User: The target is a tetratricopeptide repeat-containing protein from Filimonas.

Target sequence: MKNTARFQHAFEAANDNNNHEAAIELYNLEIINDPNNYVAWNNRGISRVQLGIEQENRDLILDGISDFRKALEIADKNSIKGHDNAEANLEWANKILTDFD

Starting nanobody, numbered sequentially: QVQLVESGGGLVQAGDSLRLACAASGITSSIYIMGWFRQAPGKEREYIARISWRTGSTYYADSVKGRYTISRDNAKNTAYLQMNSLKPEDTANYYCAAKTLTVSGGRLLLRLYWGQGTQVTVSS

Modelled complex:
């Protein structure tokens, strides 16, 4: 999967600058450009979970869970086997969600 | 990668107060919850309080509600447990715990870290 400049900027916003709002916005644009980029769905989900924790916003965590499900769906459709980050992230995000009940 | 050290335990009389501290070190930016557990001899560990690291939002078990207050000092990476109106039933080893979230290689990593415990003994 080829990474675009936009994808790289989203990755940097999240991982270098801890700016999840900016990362989500850039991943939104990447997903519009290539809806089959399952890594973009997965990484938006990560930023949504992290922002949800920061804001105690349960809905953002749920949005991240939805992103992980979409990433897993795309991976399954393309017969990508093995240890998918999206599957693990979905499990962890559900556990994190219980901290906000 | 996170280390927790409790302090402030000791022997006190019923009705006294104590303040426990839990100092975190290591990669403390990953902490999102700090909490306290206690374990009396021969009993199971009891979850008693937590504080959300970013917002300060708190939870208390019914057994301590109204008598204990959890607080934080983010600059010192320290959580405090103020324990008032202590009873002999509060005698226990008190453990600090931290939940952390980190991200590596596109994966969320959730971990739970424990302190060594500090003994609180309340005599009648």
């Amino acid at each position: 999967m080829k990474n675009t400049a936009r994808f790289q900027h989203a990755f940097e916003a999240a991982n270098d600058n801890n700016n999840h709002e900016a990362a989500i916005e850039l991943y939104n644009l990447e997903i519009i450009n290539d809806p089959n980029n399952y890594v973009a769905w997965n990484n938006r989900g990560i930023s949504r979970v992290q922002l949800g924790i920061e804001q105690e916003n349960r809905d953002l965590i749920l949005d991240g869970i939805s992103d992980f499900r979409k990433a897993l769906e795309i991976a399954d459709k393309n017969s990508i086997k093995g240890h998918d980050n999206a599957e693990a992230n979905l499990e962890w995000a559900n556990k994190i969600l219980t901290d906000f009940d | 990668q996170v280390q927790l050290v409790e302090s402030g335990g000791g022997l006190v009389q019923a009705g006294d107060s104590l303040r426990l501290a839990c100092a975190a070190s290591g990669i403390t930016s990953s902490i999102y919850i700090m909490g306290w557990f206690r374990q009396a001899p021969g009993k199971e560990r009891e979850y008693i309080a937590r504080i959300s690291w970013r917002t300060g939002s708190t939870y208390y078990a019914d057994s301590v509600k109204g008598r204990y207050t959890i607080s934080r000092d983010n600059a010192k990476n320290t959580a405090y447990l103020q324990m008032n109106s202590l009873k002999p039933e509060d005698t226990a080893n008190y453990y600090c715990a931290a939940k952390t979230l980190t991200v590596s290689g596109g994966r969320l990593l959730l971990r739970l870290y424990w302190g060594q415990g500090t003994q609180v003994t309340v005599s009648s």

Expert: All structures and binding outcomes here are computed predictions, not measurements.

User: The first candidate combines L101V and G106L in the binder's CDR3. L101 rests on target I96, and the G106 backbone hydrogen-bonds to target N42 and N89. What happens?

Expert: It ranks lower than the starting design, which remains the reference. V101 contacts target I53 instead of I96. L106 keeps both backbone bonds and touches target V39 and N85, but binder G105 loses its bond to N85. Either substitution could be responsible.

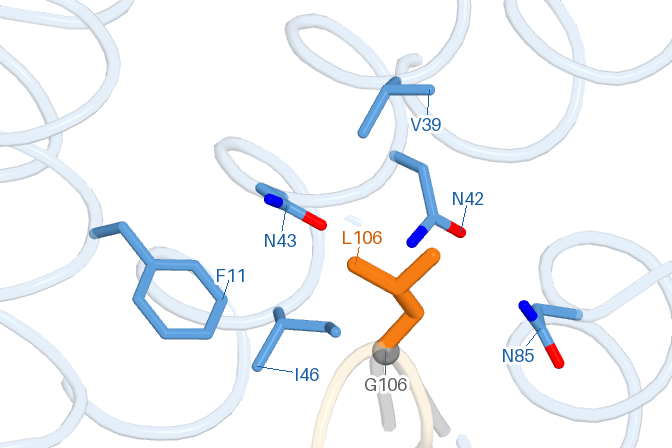
G106L near target V39, N42 and N85, with the old side chain gray, the new one orange and target residues blue. Only one of the repeated predictions is pictured each time, with dashes for its possible hydrogen bonds; some don't hold up in repeat predictions, and the text doesn't count them.

User: What about G106L with K99S? Binder K99, also in CDR3, forms a salt bridge with target D99.

Expert: The calculation strongly disfavors the pair and finds no reliable binding mode. Serine cannot replace the positive charge, a plausible cost, although G106L may contribute.

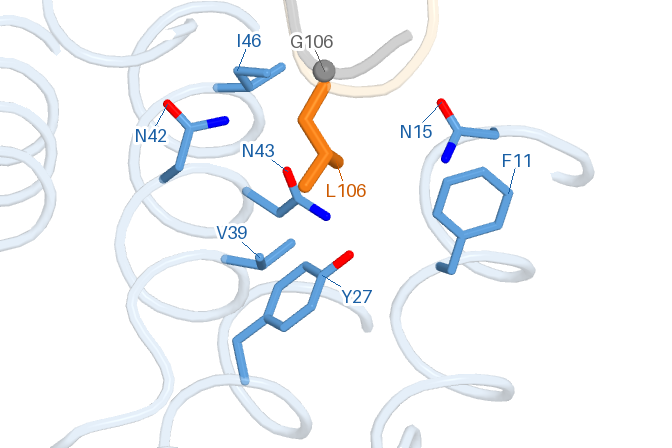
G106L beside target V39, N42 and N43.

User: Next come Y32L and L108Y. Binder Y32, in CDR1, touches target I53 and hydrogen-bonds to D99. Binder L108, in CDR3, nestles among target I46, V49, F68, N89 and W92, with a backbone bond to N89.

Expert: This ranks far lower, with no trustworthy placement. Leucine lacks tyrosine's hydroxyl, while tyrosine may crowd the largely hydrophobic pocket around position 108.

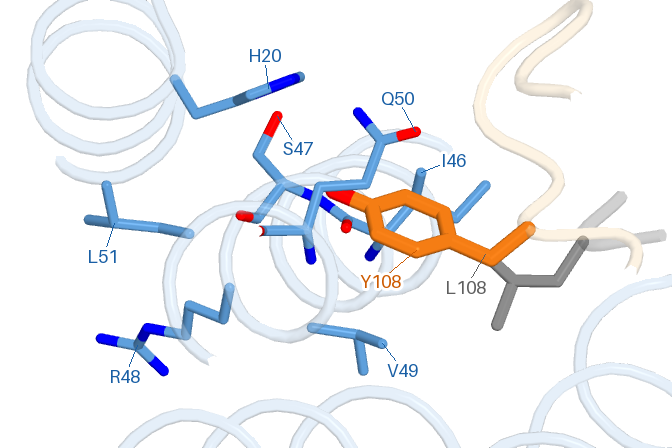
L108Y near target I46, V49 and Q50.

User: And Y32H with R54Y? Binder R54, in CDR2, makes a salt bridge with target E54.

Expert: The pair is predicted to destabilize the complex severely, leaving the pose uncertain. Histidine may not reproduce Y32's contacts, and tyrosine at 54 adds a bulky ring. Their effects cannot be separated.

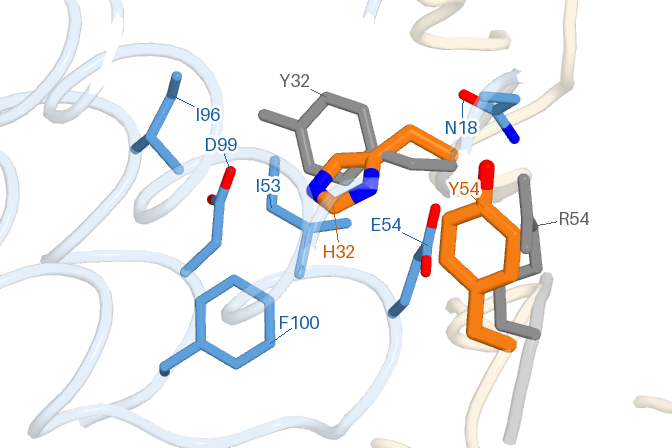
Y32H and R54Y with target I53, E54 and D99.

User: How do L101P and G105L fare? Binder L101 contacts target I96, and the G105 backbone bonds to target N85.

Expert: They rank much lower, and no dependable pose emerges. Adding proline and removing glycine both restrict the backbone, which might distort CDR3.

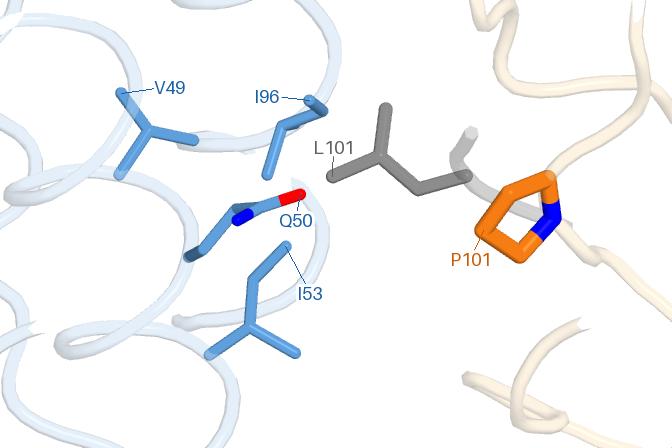
L101P near target I53 and I96.

User: Take Y32D with V103I. Binder Y32 bonds to target D99, and V103 in CDR3 lies against target I46.

Expert: The modelled interface deteriorates sharply, with no credible arrangement. Aspartate near target D99 could be repelled, though the larger isoleucine cannot be ruled out as a cause.

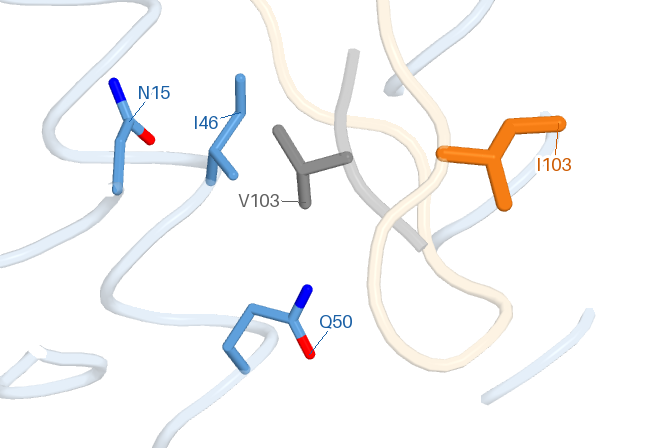
V103I beside target I46 and Q50.

User: What about S52I and L101R? Binder S52, in CDR2, hydrogen-bonds to target E56, while L101 touches target I96.

Expert: This candidate is heavily disfavored, and its placement is unresolved. Isoleucine removes a hydroxyl and arginine brings charge to a hydrophobic patch. Either might matter.

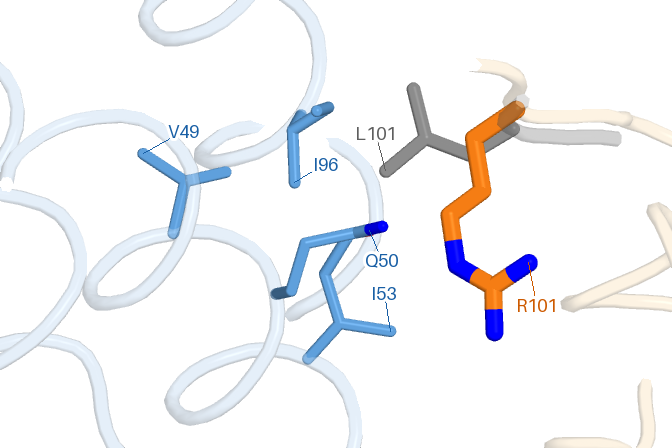
L101R near target V49, I53 and I96.

User: Now K99W with R107F. Binder K99 pairs with target D99, while R107 in CDR3 hydrogen-bonds to target N85 and touches A88.

Expert: It ranks far below the reference, without a convincing pose. Replacing two positive side chains with aromatic rings probably suits this acidic target poorly.

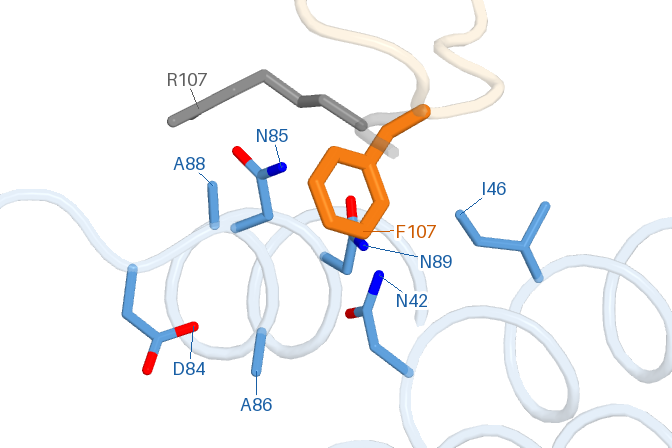
R107F near target D84, N85 and A88.

User: What does L110V do? This CDR3 leucine leans on target W92 and I96.

Expert: The modelled interface improves, making this the new reference. Valine keeps both contacts. Binder Y32 gains packing against target D99 and F100, and V103 reaches target Q50, though L101 leaves I96. The shorter side chain may let the loops settle more closely.

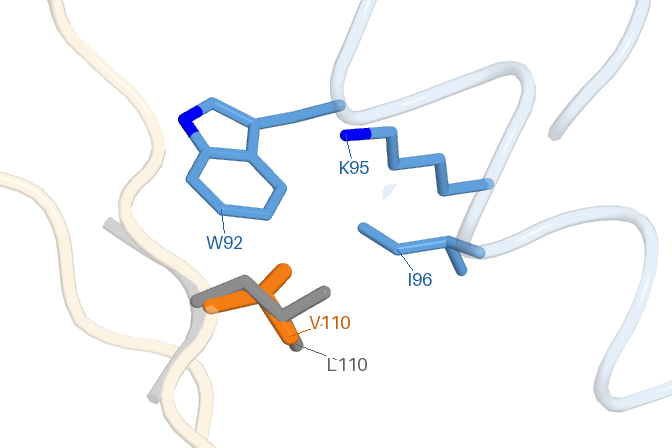
L110V against target W92 and I96.

User: On that background, consider T55L and L109S. Binder T55, in CDR2, hydrogen-bonds to target E56, and L109 in CDR3 contacts target W92.

Expert: The pair is predicted to stabilize the complex, and both substitutions carry forward. L55 lies against target Q55 and E56, while S109 only grazes W92. Neither old contact seems essential, but the source of the gain is unclear.

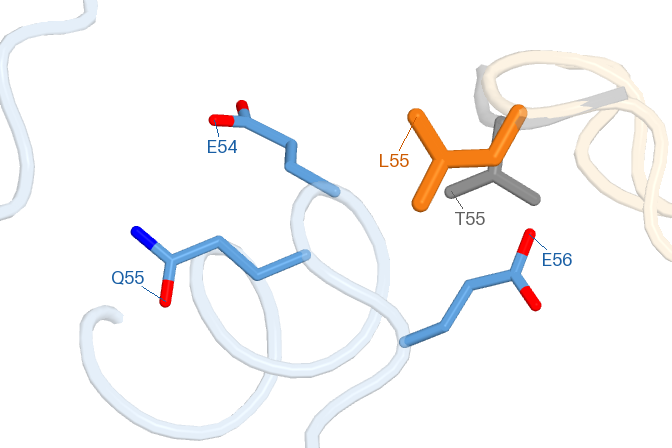
T55L beside target Q55 and E56.

User: And S52E with L108R? Binder S52 bonds to target E56, and L108 occupies the pocket by target I46, F68 and W92.

Expert: The calculation strongly disfavors it and gives no reliable pose. Glutamate would face another acid, and arginine would bury a charge, so both are suspect.

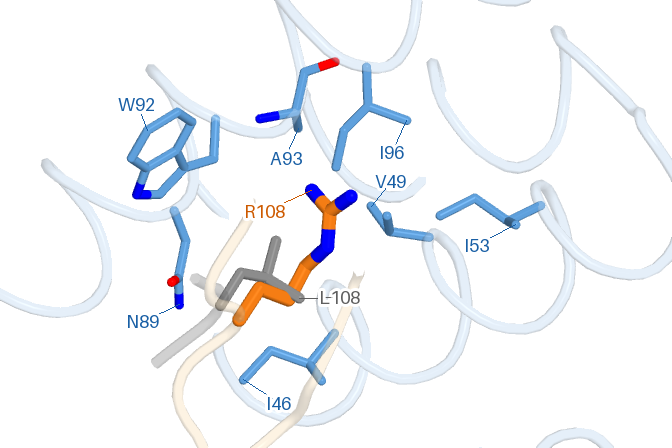
L108R among target I46, N89 and W92.

User: What about L101F alone? Binder L101 now touches target I53.

Expert: It ranks lower. The ring reaches target V49, Q50, I53 and I96, but binder V103 loses Q50, and in CDR2, L55 loses target Q55 and S57 a hydrogen bond to E56. Despite some gains elsewhere, the added bulk may shift the binder unfavorably.

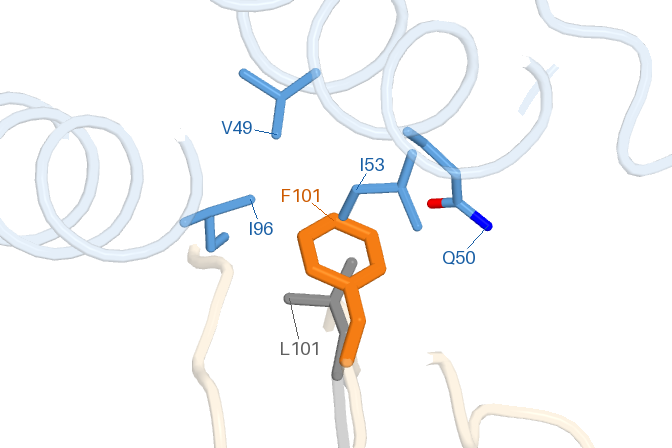
F101 from L101F among target V49, Q50, I53 and I96.

User: How does L108Y behave by itself, replacing the leucine in the pocket beside target W92?

Expert: The modelled interface deteriorates greatly, with no secure placement. This substitution is therefore enough to cause a large drop, probably because the pocket accommodates the hydroxyl-bearing ring poorly.

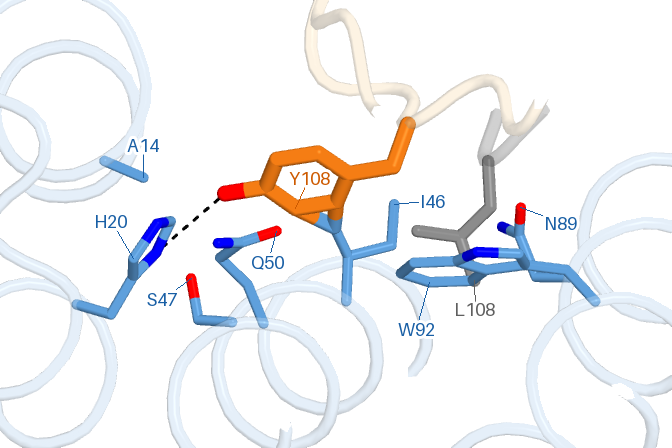
L108Y near target I46, N89 and W92.

User: Then Y32W with L108F? Binder Y32 now contacts target I53, D99 and F100, and L108 still fills its pocket.

Expert: This ranks far lower. F108 keeps the pocket contacts and adds target V49. W32 touches target I53 and I96 but loses D99 and F100, and binder I33, R50 and K99 also lose contacts with D99. Disruption around that aspartate may explain the drop, though neither substitution is isolated.

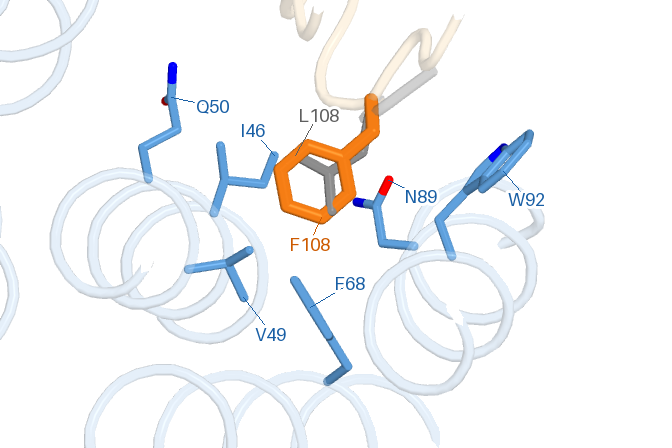
L108F among target I46, V49, F68 and W92.

User: What of S52L and R54S? Binder S52 hydrogen-bonds to target E56, and R54 now simply rests against target E54.

Expert: The calculation favors the pair, which becomes the reference. L52 packs against target E56 and F100, while S54 hydrogen-bonds to the backbone of target E54. Binder Y32 gains target I96, and R50 and L55 add hydrogen bonds to target D101 and E56, respectively. CDR2 seems to fit more snugly, with the credit undivided.

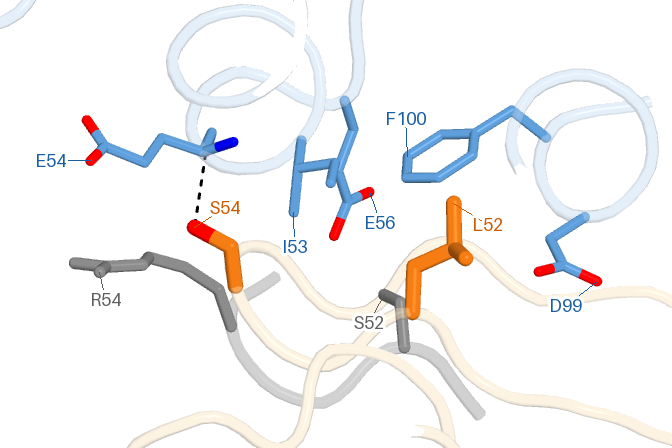
S52L and R54S with target E54, E56 and F100.

User: Next are L55S and S109A. Binder L55 contacts target Q55 and E56, with a backbone bond to E56. S109 just brushes target W92.

Expert: They are predicted to destabilize the complex. S55 hydrogen-bonds to E56, and A109 remains peripheral. Binder Y32 loses target I96, S54 its packing on E54, and G56 its backbone bond to E56. A CDR2 shift is possible, but either substitution could be at fault.

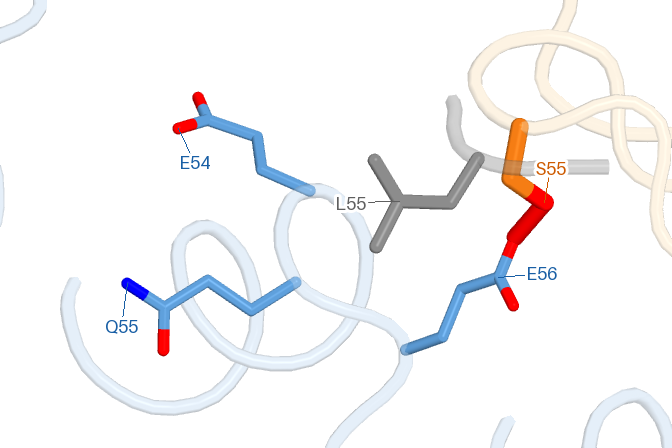
L55S beside target E54, Q55 and E56.

User: And Y32S with G106L? Binder Y32 spans target I53, I96, D99 and F100, and G106 bonds to target N42 and N89.

Expert: It ranks much lower, with the pose undetermined. Serine probably cannot cover the tyrosine's patch, and G106L may add to the cost.

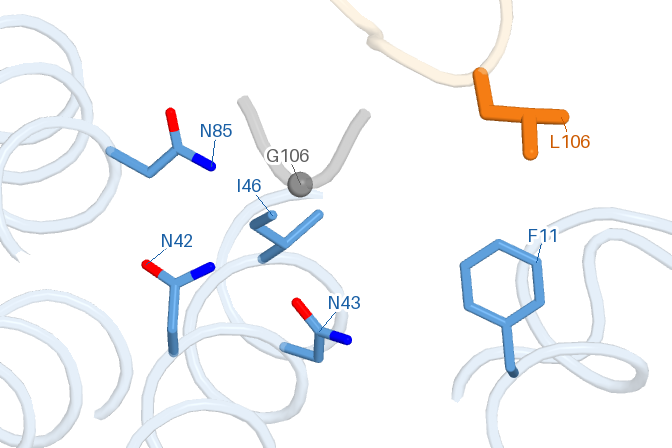
G106L near target N42, I46 and N85.

User: What does I33Y do? This CDR1 isoleucine touches target D99.

Expert: The ranking is essentially unchanged, so the reference stays. Tyrosine makes the same contact, suggesting room for a ring but no benefit.

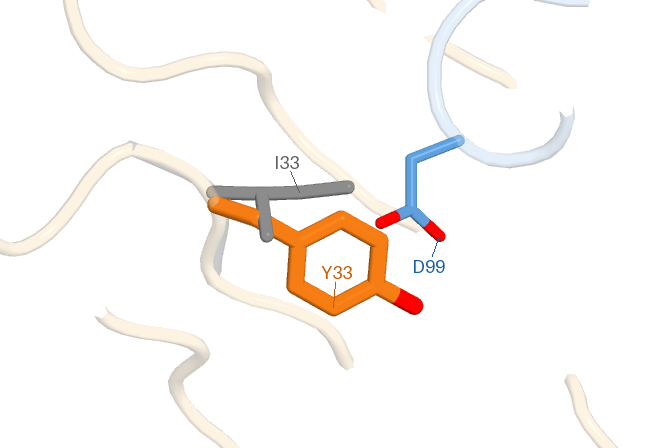
I33Y beside target D99.

User: And L55G, removing the side chain that lies against target Q55 and E56?

Expert: It ranks about level and is not carried forward. Glycine keeps the backbone bond to E56, while binder S54 gains hydrogen bonds to target E56 and the I53 backbone. These may offset the lost packing, so leucine appears dispensable.

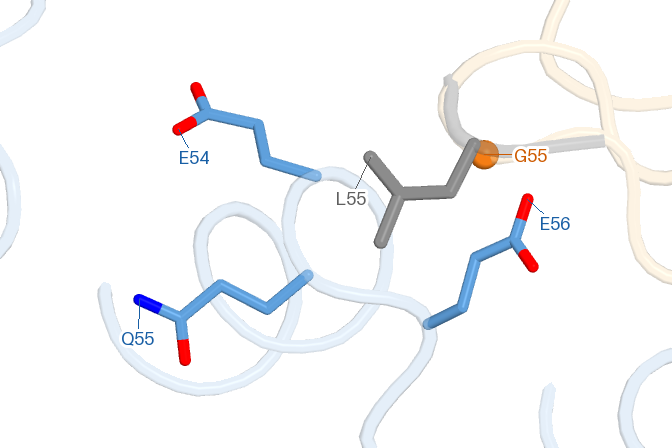
L55G near target E54, Q55 and E56.

User: Which design is best overall, and what does this target want?

Expert: The best carries S52L, R54S, T55L, L109S and L110V. It ranks far above the start, with a confidently modelled interface.

Final sequence: QVQLVESGGGLVQAGDSLRLACAASGITSSIYIMGWFRQAPGKEREYIARILWSLGSTYYADSVKGRYTISRDNAKNTAYLQMNSLKPEDTANYYCAAKTLTVSGGRLSVRLYWGQGTQVTVSS

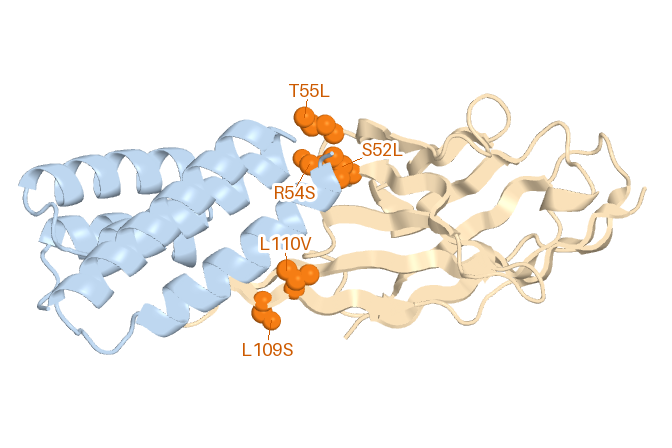
The final complex, with the target pale blue, the binder pale orange and side chains that differ from the start as orange spheres.

The predictions favor a CDR3 with leucine at 108 in the pocket of target I46, F68, N89 and W92, and the smaller valine at 110 against W92 and I96. Binder V103 covers target I46 and Q50, glycines 105 and 106 offer backbone bonds to target N85, N42 and N89, and R107 pairs with target D84.

Around target D99, they favor keeping binder Y32, positively charged K99 and R50, although Y32 and K99 are only changed in pairs and R50 never. In CDR2, they favor leucine at 52 against target F100 together with serine at 54, while binder residues 55 to 57 hydrogen-bond to target E56. Positions 33 and 55 allow some variation.

The clearest substitutions to avoid are L108Y and L101F. Paired results also argue against burying charge at 108, placing acids near target E56 or D99, and replacing the CDR3 glycines with leucine.